A glutamine on a helix of urease subunit gamma from Staphylococcus aureus marks this binding site, offering both its side chain and its backbone for hydrogen bonds. Around it lie a tyrosine, an isoleucine and many charged residues. The binder is an antibody Fv.

Target sequence: MHFTQREQDKLMIVVAAEVARRRKARGLKLNHPEALALISDELLEGARDGKTVAELMSYGRQILNKEDVMDGVEHMITDIEIEATFPDGTKLITVHHPIV

Starting design: VH: EVQLLESGGGLVQPGGSLRLSCAASGFTSGDYHDSWVRQAPGKGLEWVSSIRSSGGSTYYADSVKGRFTISRDNSKNTLYLQMNSLRAEDTAVYYCARIIFGGGPGRPNSEVWGQGTTVTVSS VL: QAVLTQPASLSASPGASASLTCTLRSGINALAYNIYWYQQKPGSPPQYLLRYLGERLKQQGSGVPSRFSGSKDASANAGILLISGLQSEDEADYYCMIELDQKKVFGGGTKLTVL

The predicted pose of the binder on its target:
């Protein structure tokens, strides 16, 4: 992840809440922080599970569609850049337009 | 309770045109995507085209792009497929299908298919 | 080559399990894509069964019995539809599908015979 310390703290609060997963289980459309947290968490878990950067760039576009999020959220998340630990080291993942 | 019914199939010569209709009974609340999927005699399924319920974004298989146009008339709850420059390989049963979104990633989508309409392109 | 490859046919006994495979072309990783499954009986339109991306990201179709389930075999680069407790009405054609860049691609289908 290439966020400022402030951005990392905000993302960690959103991700740590895991509320996005609970709201997903309740069948609610996700807002911007929830969609970002869900996709980011899936990318991090995918890296730990051994998916390659190339696989994660495709995988990241399969997690949520436009209908899963509140109107406009798909445009608020233009890119996700995240640094993740892979079995063979730390690498940068960039997922362009993850919500289609 | 949504049901789909295709119509407009028939026999047409190569180079001809047809317009298929898919009438939906009942309203779908929330988001949905409509698609045309065809099946040539004795063959598998081939996706043809899709249209989103909001915004009208359209998508086409390479085999039909430039010849077919998908559209929807929301006042009539009807999906259309305008097929121009028809070829023998377009001969198939044409199904319409609706994916109805549950309103969030945790709710299951449902999918409704029509019974199909037959298009035969033969000289 | 074909984007999705399915065996043309498969036979299994009533009460047994059938494992239907959907192999993705080299260069397209099965682990990265939602794999959708459809059932089609003769003379009828297809019916949506389920989709599988991963265990946290899967969905059973409405009214589809739990004996239908999805999974993946990473070493084979394949999605799998498992049908347990086979019944005679499970005899049908089964198609897998993926969505690539907003376009849908179906496999060639597998005819399941229950003998």
């Amino acid at each position: 992840m290439h966020f400022t310390q402030r951005e990392q703290d905000k993302l960690m609060i959103v991700v740590a809440a895991e509320v996005a997963r609970r709201r997903k289980a309740r069948g609610l459309k996700l807002n911007h922080p929830e969609a970002l947290a869900l996709i980011s968490d899936e990318l991090l878990e995918g890296a730990r599970d051994g998916k390659t950067v190339a696989e994660l760039m495709s995988y990241g576009r399969q997690i949520l569609n436009k209908e899963d999020v509140m109107d406009g959220v798909e445009h608020m998340i233009t890119d996700i850049e995240i640094e993740a630990t892979f079995p063979d080291g730390t690498k940068l993942i960039t997922v362009h337009h993850p919500i289609v | 309770e949504v049901q789909l019914l295709e119509s407009g199939g028939g026999l047409v010569q190569p180079g001809g045109s047809l317009r298929l209709s898919c009438a939906a009974s009942g309203f779908t609340s929330g988001d949905y995507h409509d698609s045309w999927v065809r099946q040539a005699p004795g063959k598998g399924l081939e996706w043809v085209s899709s249209i989103r319920s909001s915004g009208g974004s359209t998508y086409y298989a390479d085999s039909v792009k430039g010849r077919f146009t998908i559209s929807r008339d929301n006042s009539k709850n009807t999906l259309y497929l305008q097929m121009n420059s028809l070829r023998a390989e377009d001969t198939a049963v044409y199904y319409c299908a609706r994916i109805i979104f549950g309103g969030g990633p945790g709710r299951p989508n449902s999918e409704v298919w029509g019974q199909g309409t037959t298009v035969t392109v033969s000289s | 080559q074909a984007v999705l490859t399915q065996p043309a046919s498969l036979s299994a006994s009533p009460g047994a399990s059938a494992s239907l495979t959907c192999t993705l072309r080299s260069g397209i990783n099965a682990l990265a894509y939602n794999i959708y499954w459809y059932q089609q009986k003769p003379g009828s339109p297809p019916q949506y069964l389920l989709r599988y991306l991963g265990e946290r990201l899967k969905q059973q179709g409405s009214g589809v019995p739990s004996r239908f389930s999805g999974s993946k075999d990473a070493s084979a680069n394949a999605g799998i539809l498992l049908i347990s407790g086979l019944q005679s009405e499970d005899e049908a054609d089964y198609y897998c599908m993926i969505e690539l860049d907003q376009k849908k691609v179906f496999g060639g289908g597998t005819k399941l015979t229950v003998l």

All structures here are predictions, and every shift in binding is calculated from them rather than measured. Binder residues are marked HC (heavy chain) or LC (light chain), while unmarked ones, such as that glutamine, Q62, belong to the target. Numbering is sequential along each chain. Each mutant is compared with the working design, the best so far.

## HC F101H

Q: What happens when histidine replaces HC F101 in CDR-H3?

A: The change is predicted to be tolerated, with no real gain, and is not kept. Histidine rests against E67 as phenylalanine does, so a smaller, more polar ring seems able to do the same job. HC H33 loses its hydrogen bond and packing with E67 at no evident net cost.

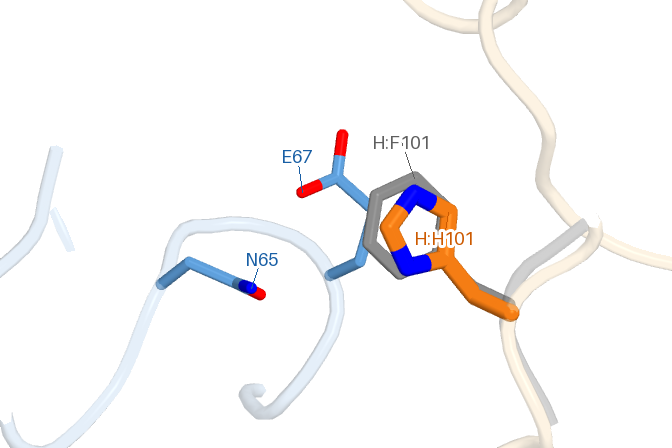
HC F101H near N65 and E67, with the old side chain gray, the new one orange and target residues blue. Only one of the repeated predictions is pictured each time, with dashes for its possible hydrogen bonds; only those that persist from model to model count as bonds in the text.

## HC G106N

Q: How does the design fare with asparagine in place of HC G106 in CDR-H3?

A: It ranks about level, and glycine stays. The glycine's backbone hydrogen bond with K24 gives way to glancing contact with A25 and R26. Nearby, HC G104 gains a backbone bond with G27 and HC P105 meets R26, which may make up for the loss.

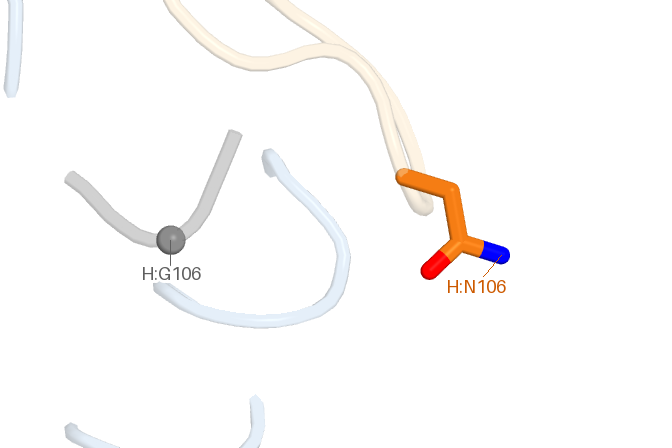
HC G106N, with the old binder overlaid on the new pose and no target residue near enough to draw.

## HC F101T

Q: What does threonine do in place of HC F101?

A: Predicted affinity probably decreases, so phenylalanine remains. Threonine still touches E67, but LC Y33 leaves S58, LC E99 loses its backbone hydrogen bond to Q62, and HC D31 comes near the like-charged D71. Since histidine is tolerated, a flat ring may suit this spot better than a short, branched side chain.

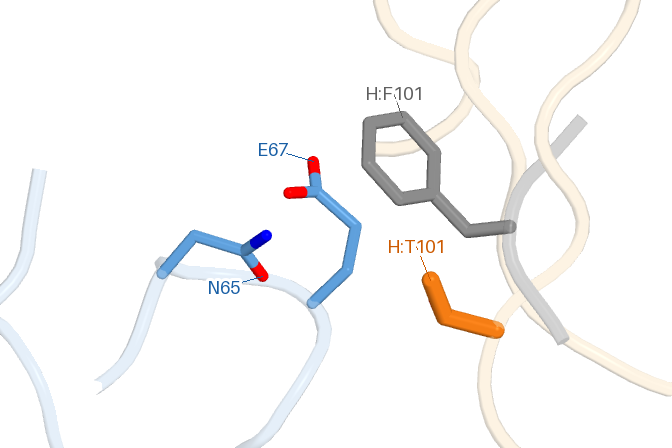
HC F101T beside target residues N65 and E67.

## HC D31A

Q: What follows from trimming HC D31 in CDR-H1 to alanine?

A: The mutant is expected to be a weaker binder and is set aside. Alanine keeps the contact with E67 but cannot form the aspartate's salt bridge with K29. That missing charge pair is the likeliest cause, although HC R52 also loses its hydrogen bond to V100. New bonds from HC S54 to K66 apparently do not compensate.

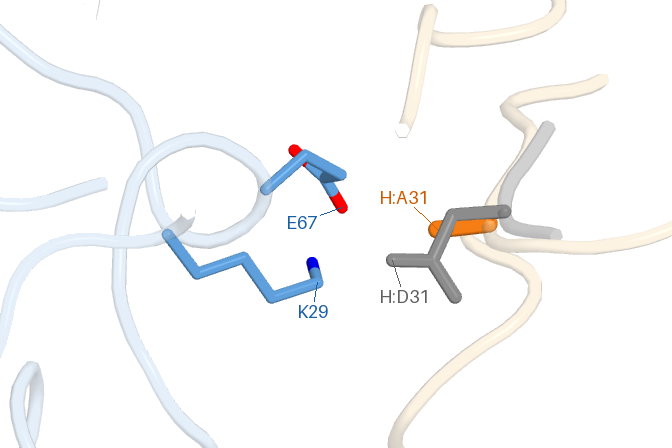
HC D31A with target residues K29 and E67.

## HC R52K

Q: How does lysine compare with the arginine HC R52 in CDR-H2?

A: It probably ranks lower, and arginine is retained. Lysine preserves the hydrogen bond to the V100 backbone and avoids arginine's close approach to the positive K66, which looks favorable. However, LC E99 loses its bond to Q62 and LC Q102 parts from V100. The contacts at the changed position do not explain the result.

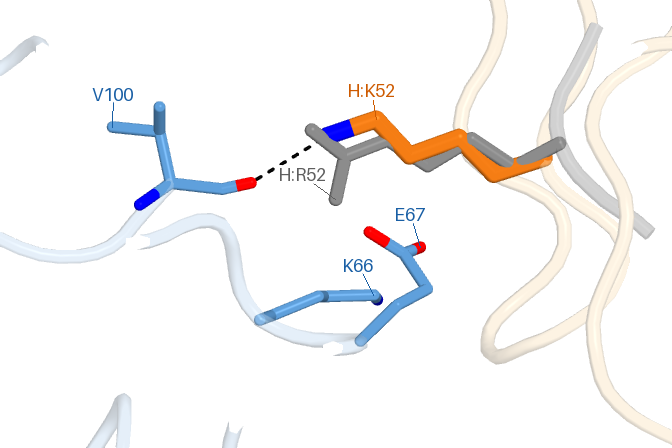
HC R52K among target residues K66, E67 and V100.

## LC L53T

Q: What is the effect of threonine in place of LC L53 in CDR-L2?

A: The change is predicted to be severely damaging and is dropped. Leucine nestles against Y59, Q62 and I63, covering a largely nonpolar patch in a polar site. The mutant cannot be placed reliably on the target, so its contacts are unknown. Threonine is plausibly too short and too polar to cover that patch.

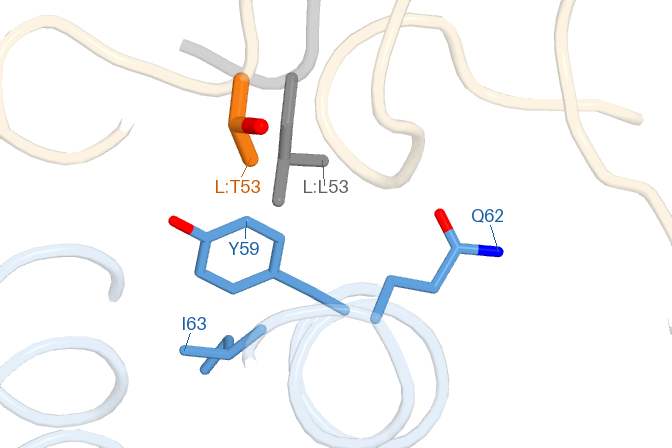
The LC L53T position with target residues Y59, Q62 and I63.

## HC G103L

Q: What happens when HC G103 in CDR-H3 becomes leucine?

A: Predicted affinity is essentially unchanged, and so the working design stands. Glycine only grazes G27, L28 and K29, whereas leucine lies against K29. Lysine's hydrocarbon stem can support such packing, but any benefit may be small or offset by the loss of the LC E99 bond to Q62.

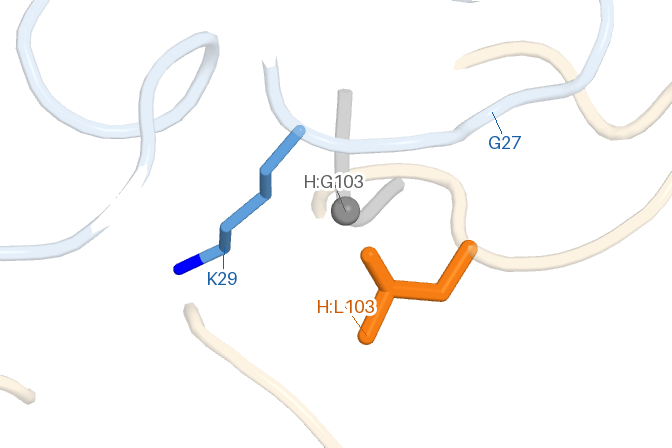
HC G103L next to target residues G27 and K29.

## HC P105G

Q: How does CDR-H3 respond when HC P105 becomes glycine?

A: This change is predicted to be tolerated, but is not carried forward. Proline's contacts with K24, L30 and D68 disappear, leaving a faint touch on G27. Meanwhile HC G103 and HC G104 form backbone hydrogen bonds with G27, suggesting that a more flexible loop trades side-chain packing for backbone pairing.

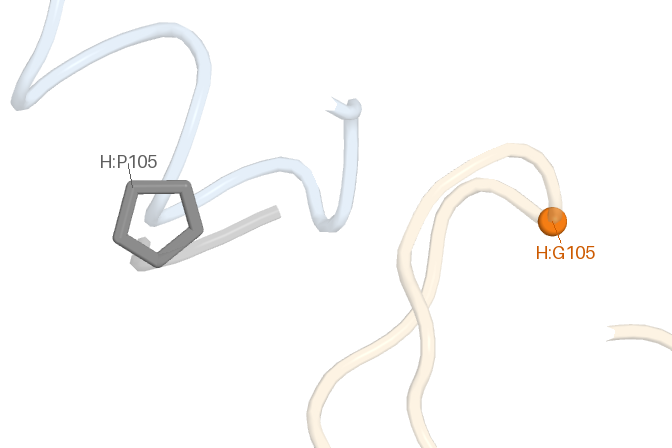
HC P105G, with the old binder superimposed on the new pose and no target residue within drawing range.

## LC A32L

Q: What comes of enlarging LC A32 in CDR-L1 to leucine?

A: Predicted affinity decreases, and alanine stays. Leucine keeps alanine's contacts with E55 and Y59 and also reaches K51. Yet LC N29 loses its packing with E55, LC Y33 leaves S58, and the LC R56 salt bridge moves from E42 to E18. The extra bulk appears to shift the light chain out of its fit.

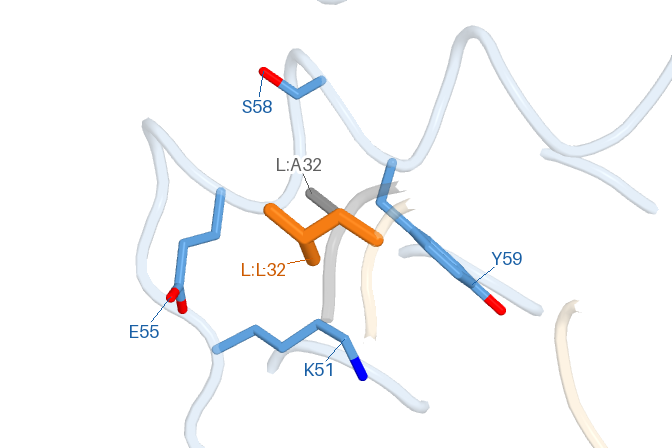
LC A32L with target residues K51, E55, S58 and Y59.

## HC G106W

Q: Where does a mutant with tryptophan in place of HC G106 rank?

A: It ranks alongside the working design and is not adopted. The large ring spreads over A20, R21, K24 and L38, while the backbone hydrogen bond with K24 is lost. Glycine, asparagine and tryptophan all fare alike, so this position seems permissive, and covering more surface here brings no net reward.

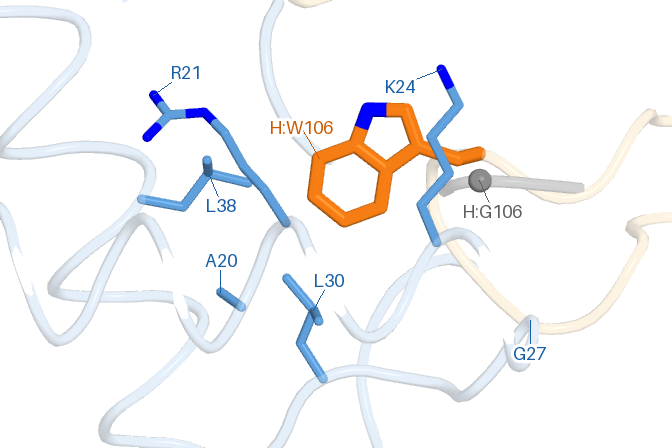
HC G106W amid target residues A20, R21, K24, G27, L30 and L38.

## LC Q102S

Q: What results from shortening LC Q102 in CDR-L3 to serine?

A: The mutant is expected to bind about as well, and glutamine is left in place. Glutamine leans on V100, the target's last residue, while serine makes no lasting contact. Chain ends are often mobile, which may be why this packing counts for little.

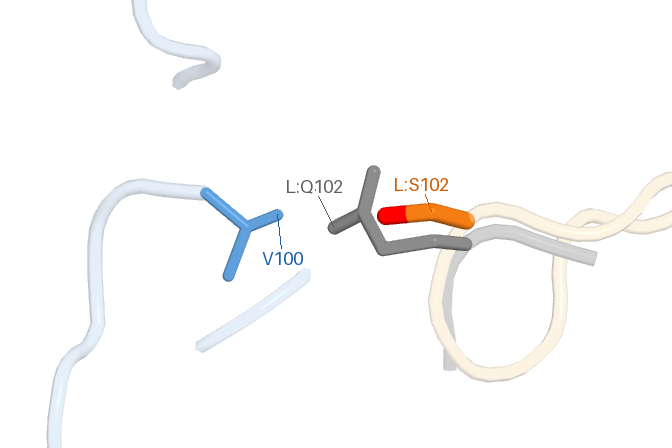
LC Q102S and target residue V100.

## LC R56K

Q: What happens when lysine stands in for LC R56 in CDR-L2?

A: Predicted affinity decreases sharply, and the change is rejected. Arginine forms a salt bridge with E42 despite the nearby positive R21. Lysine pairs with E45 instead, and HC H33 loses its hold on E67. Charge alone is evidently not enough: pairing with E42 may require arginine's longer reach and broad, flat hydrogen-bonding group.

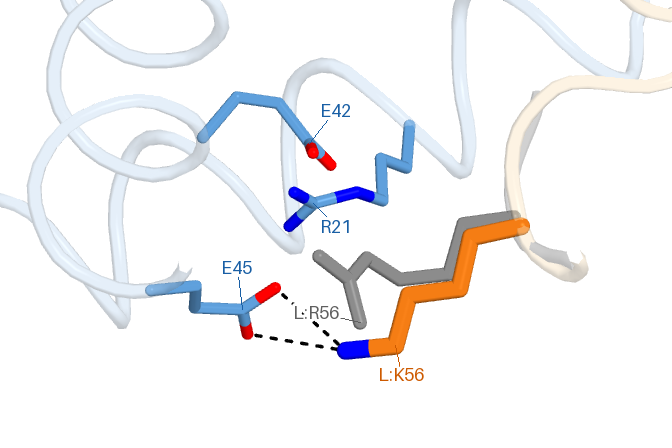
LC R56K with target residues R21, E42 and E45.

## LC G54S

Q: How does the design fare when LC G54 in CDR-L2 becomes serine?

A: It ranks slightly higher and becomes the working design. Glycine has no persistent contact with the target, whereas serine brushes Y59. LC A32 also gains S58, and LC E99 loses its bond to Q62, but both shifts occur in neutral mutants too. The small gain more likely reflects a hydroxyl near the tyrosine or a steadier loop beside LC L53.

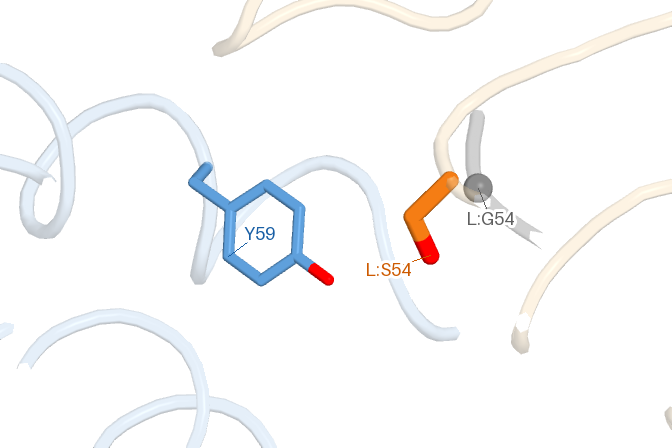
LC G54S beside target residue Y59.

## LC N29S

Q: With LC G54S in place, what does serine do instead of LC N29 in CDR-L1?

A: The change is predicted to be advantageous and joins the working design. Like asparagine, serine both touches and hydrogen bonds to E55. In addition, LC L31 and LC A32 now settle against E55, though HC R107 loses a bond to the R26 backbone. The shorter side chain may let the loop draw closer to the helix while keeping its polar link.

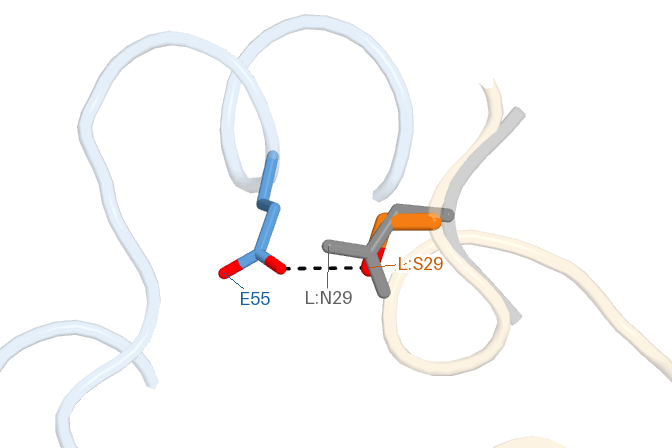
LC N29S next to target residue E55.

## HC I99K

Q: With both serines present, what follows when HC I99 in CDR-H3 becomes lysine?

A: This mutant is expected to be a stronger binder and is kept. Isoleucine makes no stable target contact, and lysine only just reaches N65, so the effect may be indirect. HC F101 gains packing with N65 and D68, and HC G104 forms a backbone bond with G27, while HC P105 leaves K24, L30 and L64. A positive charge may also suit the acidic neighborhood of E67 and D68, although lysine forms no salt bridge.

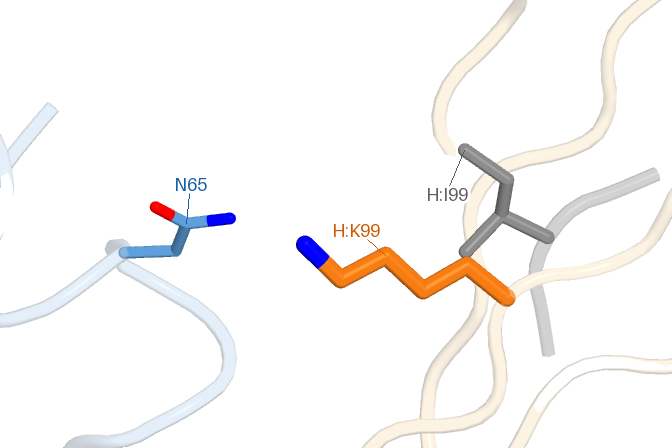
HC I99K near target residue N65.

## The resulting design

The best design carries LC N29S/G54S and HC I99K. It ranks far higher than the start, and its interface is predicted with confidence.

Final design: VH: EVQLLESGGGLVQPGGSLRLSCAASGFTSGDYHDSWVRQAPGKGLEWVSSIRSSGGSTYYADSVKGRFTISRDNSKNTLYLQMNSLRAEDTAVYYCARKIFGGGPGRPNSEVWGQGTTVTVSS VL: QAVLTQPASLSASPGASASLTCTLRSGISALAYNIYWYQQKPGSPPQYLLRYLSERLKQQGSGVPSRFSGSKDASANAGILLISGLQSEDEADYYCMIELDQKKVFGGGTKLTVL

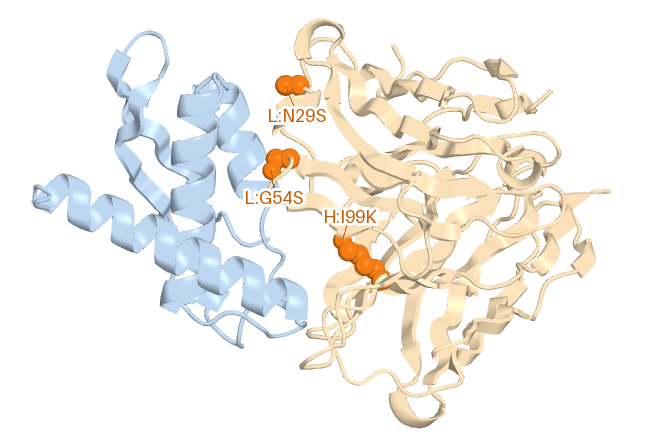
The whole final complex, with the target pale blue, the binder pale orange and side chains that differ from the start as orange spheres.

## What this target wants

The predictions favor a firm anchor in CDR-L2: leucine at LC 53 against Y59, Q62 and I63, and arginine at LC 56, which bridges to E42 and, in the final model, D49. Small side chains suit the neighboring positions, with serine at LC 54 finally hydrogen bonding to Y59, serine at LC 29 bonding to E55, and alanine at LC 32 fitting against the helix. LC N34 hydrogen bonds with Q62, though no mutant tests it.

On the heavy chain, the predictions favor aspartate at HC 31 opposite K29, lysine at HC 99 near N65, and probably a ring at HC 101 and arginine at HC 52. HC 103, HC 105, HC 106 and LC 102 accept the changes tried without benefit. The changes to avoid, by these predictions, are a short polar residue at LC 53, bulk at LC 32, loss of the charge at HC 31, and lysine in place of the arginine at LC 56.